Q: The target is a bacterial GGDEF domain-containing protein. Its site mixes helical leucines and a tryptophan with charged side chains and exposed loop backbone. How does a binder cover the greasy parts while satisfying the polar ones? The starting point is a 68-residue minibinder.

Target: MRKQLVELNQENIRLIRLLQETNVRLLQDTLTGIPNRLAYEEWLQQEFQRWIRFGNPLTFLIWDIDHFKQINDQYGHATGDLVLRNIASQLAGRIRSTDFVARFGGEEFVMLLPGADIEAALQLANQIRVGIAEFDNAEMNIPVTISCGLTDFQPGDSPQSVFDRADRALYQAKREGRNRCTTG

Starting binder: SRRFLFLLLYKFYYVVRNGKFTEESADEFRDYMSDFLDEEDQELGNAVIDNVEEYGEDSLLFIFEKIL

The predicted pose of the binder on its target:
Amino acid sequence: MRKQLVELNQENIRLIRLLQETNVRLLQDTLTGIPNRLAYEEWLQQEFQRWIRFGNPLTFLIWDIDHFKQINDQYGHATGDLVLRNIASQLAGRIRSTDFVARFGGEEFVMLLPGADIEAALQLANQIRVGIAEFDNAEMNIPVTISCGLTDFQPGDSPQSVFDRADRALYQAKREGRNRCTTG
Amino acid sequence: SRRFLFLLLYKFYYVVRNGKFTEESADEFRDYMSDFLDEEDQELGNAVIDNVEEYGEDSLLFIFEKIL
């Protein structure tokens, strides 16, 4: 009771009204509850401008769930949805408050890691990847792995050139046997 | 824009929901808000962080239950 009254004070009421007016639910992926592609595009614009101004390390990652079509084909889309929710939770749960993760597409996720150089980002990516591979989901009892391509922002980059470099690294990770993180 | 304030608060919500809220993380969010938000939006965001520090995570969960 006391906490509800505090939460509804003038500032909270003003915030709720302002956020409802902006229709902020359009920034959430409805299946996983993490930010969606539109949210990522807005976040990237701000982080790219910050990187241009200050030059602190900024690393970008693309994640793709290994063999996700086969999971859907063999176990059904409800199981695929559970896998997506689980992967999103593990990605979001392992990053810092200033880091960003979003679902970019069907089985793809993206991350931005401000302040992380490529070596630190690779260590984090491998910790997340291993944690996903070792996770025991009692409902599915299905081993799931994930692959990642990552790169840092370098002088002369645009957001598109960074994306393309990370995407090529992801492609290489898949060609080399999946369940791995490759830098570009 | 108000969308960016929401994104910041949504990330803060996730940190709090997962039991990872610390004085350090609160300070990081305040610095982030000062980098990206106008004064009015910073005031709103800071009020949310202050409420979590004083009254705990339920203050933030209530806000997100109203929005989402």

A: Each variant makes swaps in the binder's parent sequence, the best design so far, and is compared with it. All the structures and effects described here are computed, not measured.

Q: In the binder's first helix, F6 lies against target L19, V24 and L27. What does F6A do?

A: Predicted binding is greatly improved. A6 meets target L18, T22 and V24, and binder L5 and L44 now reach target L18. The small side chain probably lets the helices settle together. This becomes the parent sequence.

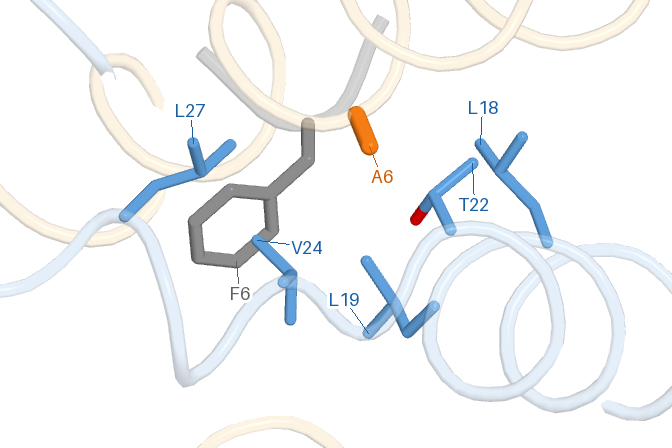
F6A beside target L18, L19, T22, V24 and L27, with the old side chain gray, the new orange and target residues blue. Here and below, any dashes link polar atoms that lie close in one sampled model; the discussion ignores those that don't recur across predictions.

Q: Y32 hydrogen-bonds to target W43 and E47, while Y55 has no steady partner. What about Y32H with Y55H?

A: The pair is predicted to be tolerated, and the parent sequence stays. H32 still bonds to target E47 and touches W43, so a smaller polar ring seems adequate. H55 remains unengaged.

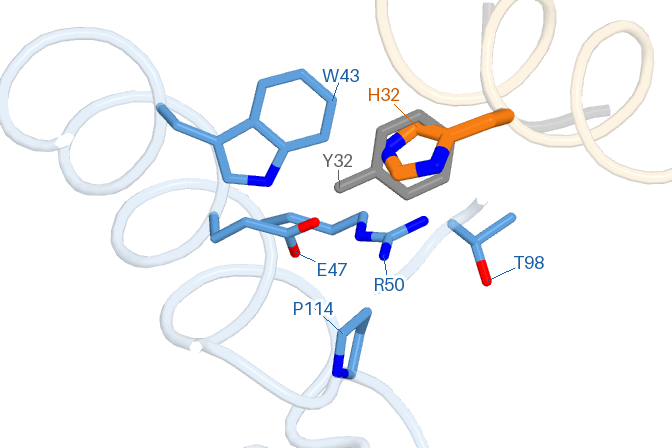
Y32H with target W43, E47, R50 and T98.

Q: K11 touches target W43 and F100 and bonds to the backbone of S97 and D99. L44 meets target R14 and L18. How do K11M and L44F fare?

A: Predicted binding is reduced, so both are dropped. M11 keeps the aromatic contacts but cannot make those bonds. F44 adds target L15, which binder V48 loses, perhaps through crowding. Either swap could be responsible.

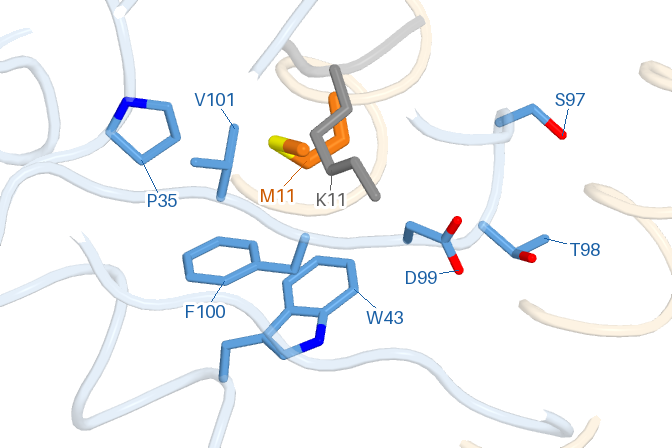
K11M with target P35, W43, S97, D99 and F100.

Q: F64, in the fourth helix, rests on target L19. And F64M?

A: It is predicted to be damaging and is not kept. M64 still touches target L19, so the contacts don't explain the loss. A rigid ring may fill the space better.

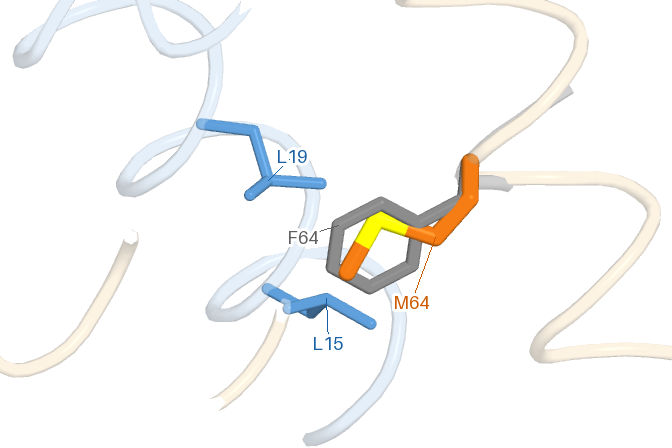
F64M with target L15 and L19.

Q: A6 sits against target L18, T22 and V24. What happens with A6L?

A: Predicted binding is sharply reduced, and A6 stays. No reliable bound arrangement emerges, so there are no contacts to read. Leucine may be too bulky here.

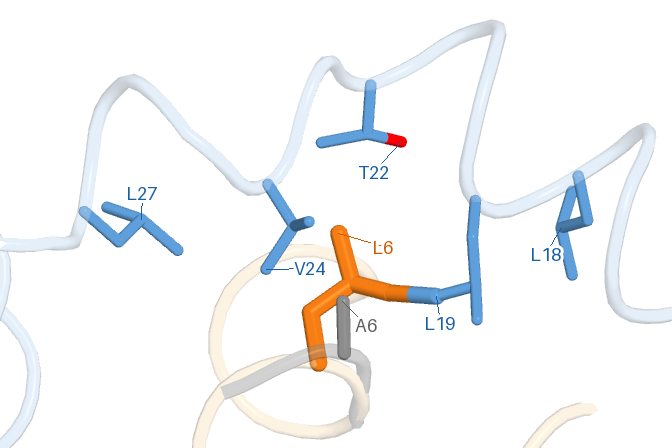
A6L with target L18, L19, T22, V24 and L27.

Q: Suppose A6L comes with I67V, where I67 touches target L19 and Q20?

A: This variant is predicted to be very damaging and is discarded. L6 contacts target L19 in place of L18, while V67 keeps L19 and makes a backbone hydrogen bond with R25. A6L did comparable harm alone, so valine's own effect is unclear.

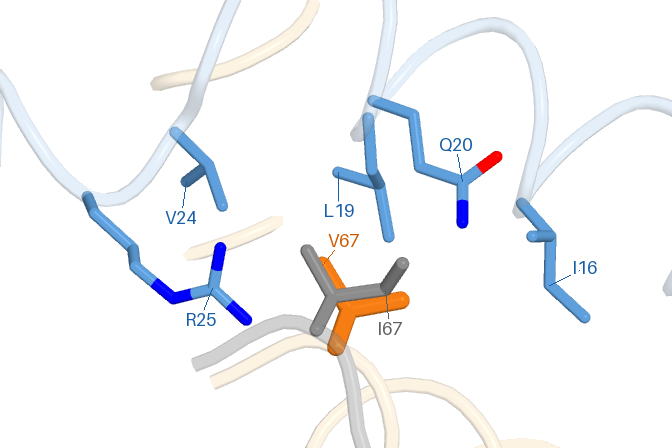
I67V with target I16, L19, Q20, V24 and R25.

Q: K11 bonds to the target's loop backbone, and N51 only grazes target E11. What of K11Q plus N51Q?

A: Predicted binding is unchanged, as is the parent sequence. Q11 preserves the bonds to target S97 and D99, suggesting that lysine's charge is dispensable. Q51 reaches target L8 and bonds to N12, without net benefit.

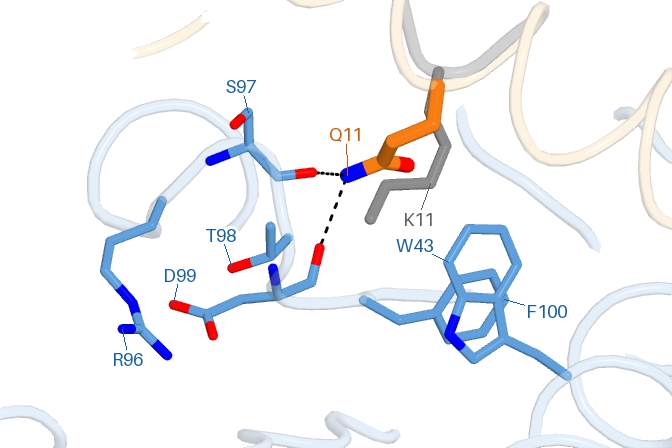
K11Q with target W43, S97, D99 and F100.

Q: Y14 covers target I34 and A92. How does Y14L do alongside A6L, at the spot facing target L18, T22 and V24?

A: Predicted binding is heavily reduced, and neither is kept. L14 trades its partners for target P35. L6 again loses target L18, meeting L19 and L27 as the original phenylalanine did. A6L could account for the whole loss.

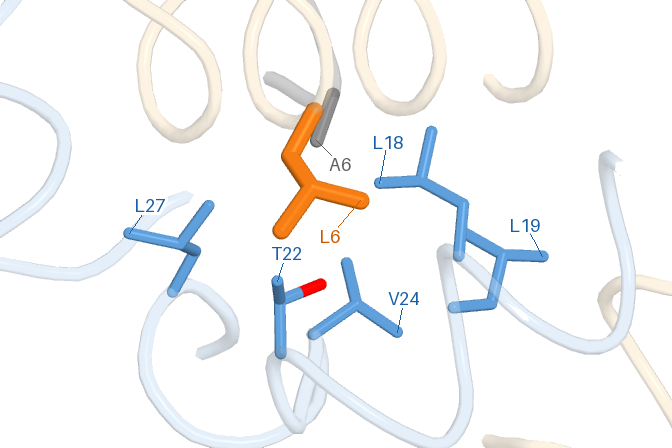
A6L with target L18, L19, T22, V24 and L27.

Q: L9 brushes target L15 and L18, and F29 touches target S97. What follows from L9F and F29Y?

A: They are predicted to be tolerated but are not adopted. F9 engages both leucines more fully, and Y29 keeps target S97. Binder L44 loses target L18, so contact may simply be redistributed.

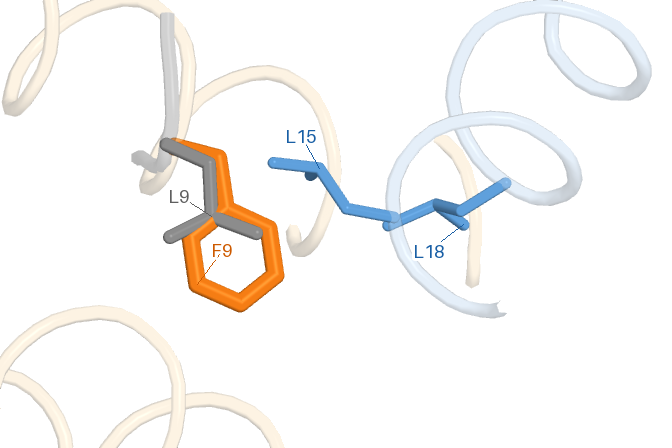
L9F with target L15 and L18.

Q: L7 nestles among target L27, A39, E42 and W43, and A47 touches target E11. What about L7R with A47V?

A: The combination is predicted to be severely damaging, so the parent sequence stands. R7 forms a salt bridge with target E42 but loses A39 and W43, while V47 keeps E11. Putting charge in a largely hydrophobic pocket is the likelier cause, though it is not isolated.

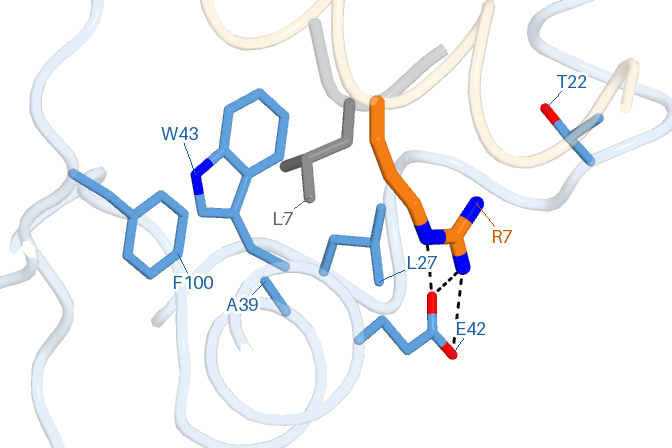
L7R with target L27, A39, E42 and W43.

Q: K11 has both aromatic neighbors and backbone partners on the target. What does K11V do alone?

A: It leaves predicted binding unchanged and is not carried forward. V11 touches target W43 and F100 without the hydrogen bonds, so those appear optional. That shifts suspicion toward L44F in the earlier K11M variant.

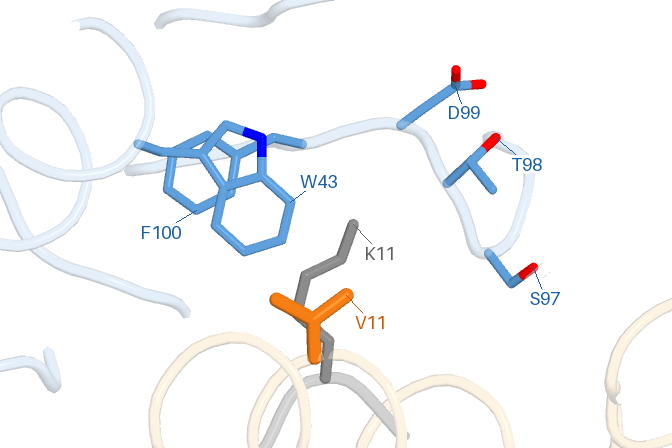
K11V with target W43, S97, D99 and F100.

Q: K20, in a binder loop, bonds to the backbone of target G93. And K20S?

A: That swap is predicted to be tolerated, and the parent sequence keeps its lysine. S20 has no lasting target contact. The lost bond probably adds little, since water can substitute at an interface's edge.

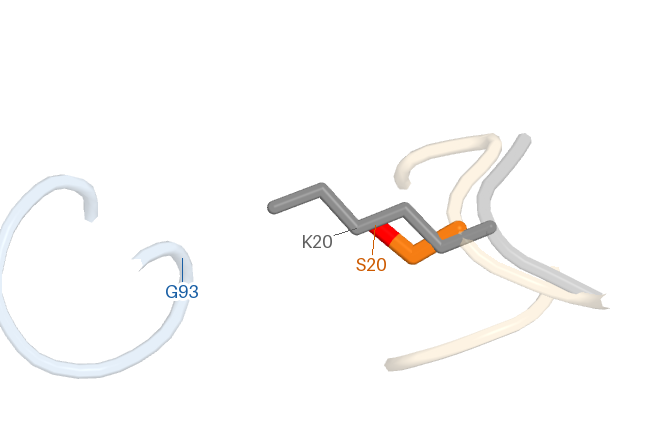
K20S with target G93.

Q: L7 occupies the pocket by target A39 and W43, and L44 meets target R14 and L18. How do L7I and L44Y fare?

A: Predicted binding is reduced, and both are set aside. I7 loses target A39 and Y44 loses target L18. Binder V48 comes off target L15, as with L44F, hinting that a ring at 44 disturbs its neighbors. Isoleucine's different branching may also contribute.

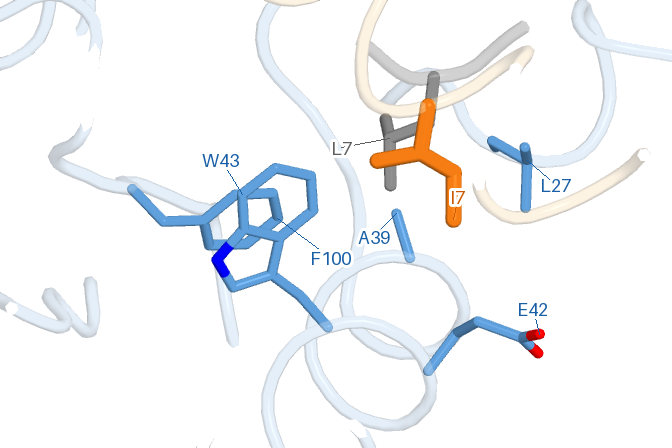
L7I with target L27, A39, E42 and W43.

Q: Y10 touches target Q28 and P35 and bonds to the G33 backbone. V15 touches target S97. What do Y10F and V15W do?

A: Together they are predicted to be advantageous, and both enter the parent sequence. F10 gives up the bond but adds target I34, while W15 spans target R96 and S97. Broader coverage of these loops may explain the gain, though neither swap can be credited alone.

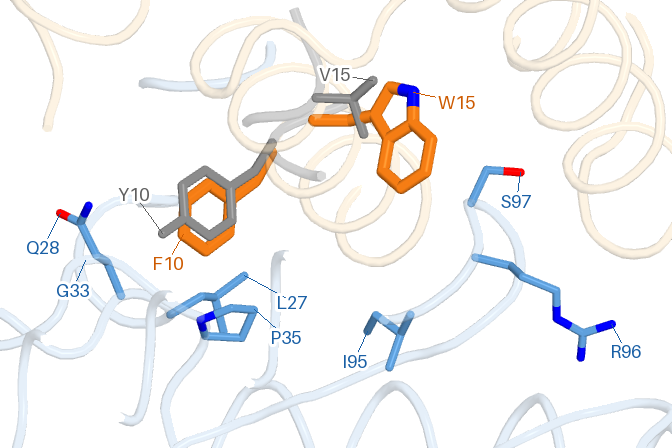
Y10F and V15W with target Q28, G33, P35, R96 and S97.

Q: D27 has no steady target contact, and E28 bonds to target S97. What about D27K with E28D?

A: Predicted binding is unchanged, so neither is retained. K27 stays free, while D28 keeps the bond and touches target T98. The shorter acid seems to do the same job.

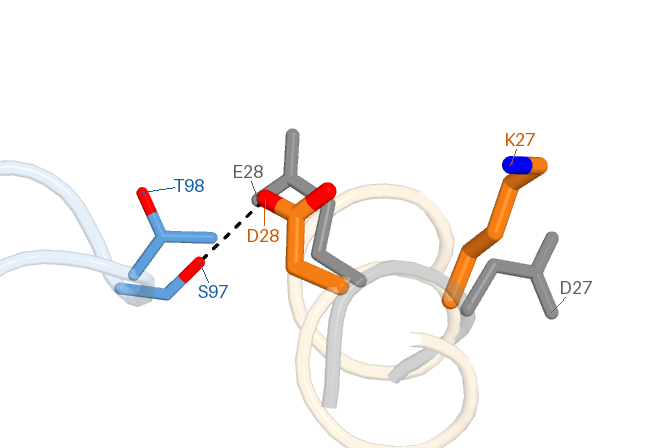
E28D and D27K with target S97 and T98.

Q: F10 lies against target Q28, I34 and P35, and N51 skims target L8, E11 and N12. What happens with F10E and N51H?

A: Predicted binding is drastically reduced, and both are rejected. The binder has no dependable placement. Replacing a ring with a charge beside target I34 and P35 is a plausible cause, but H51 may share the blame.

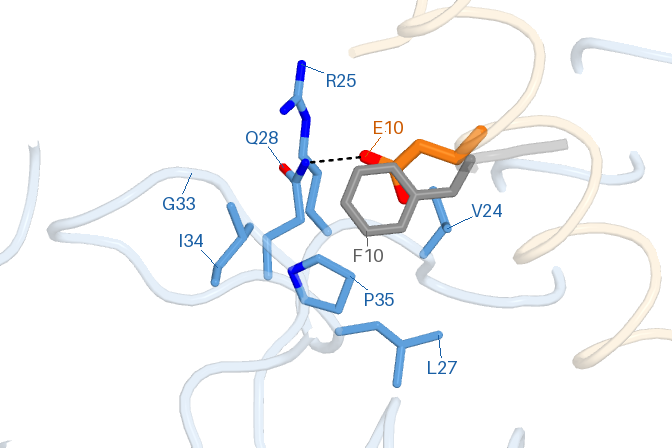
F10E with target Q28, G33, I34 and P35.

Q: Which design comes out best?

A: The one carrying F6A, Y10F and V15W. Its predicted binding is greatly improved over the start, and its interface is modelled with confidence.

Final binder: SRRFLALLLFKFYYWVRNGKFTEESADEFRDYMSDFLDEEDQELGNAVIDNVEEYGEDSLLFIFEKIL

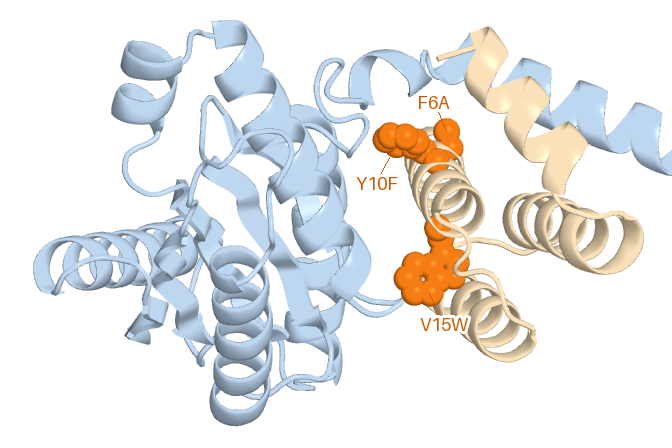
The final complex, with the target pale blue, the binder pale orange and side chains that differ from the start as orange spheres.

Q: What does this target want from a binder?

A: The predictions favor a close-fitting first helix, above all with little bulk at binder position 6, where alanine faces target L18 and T22. They also favor phenylalanine over methionine at 64, against target L19. Paired swaps support, less directly, leucine at 7 by target A39 and W43, leucine at 44 by target L18, and phenylalanine at 10 together with tryptophan at 15 over the target's loops.

Binder positions 11, 20, 28 and 32 make hydrogen bonds yet accept some substitution. The predictions argue against leucine or phenylalanine at 6 and, more tentatively, against arginine at 7, glutamate at 10 and aromatic rings at 44.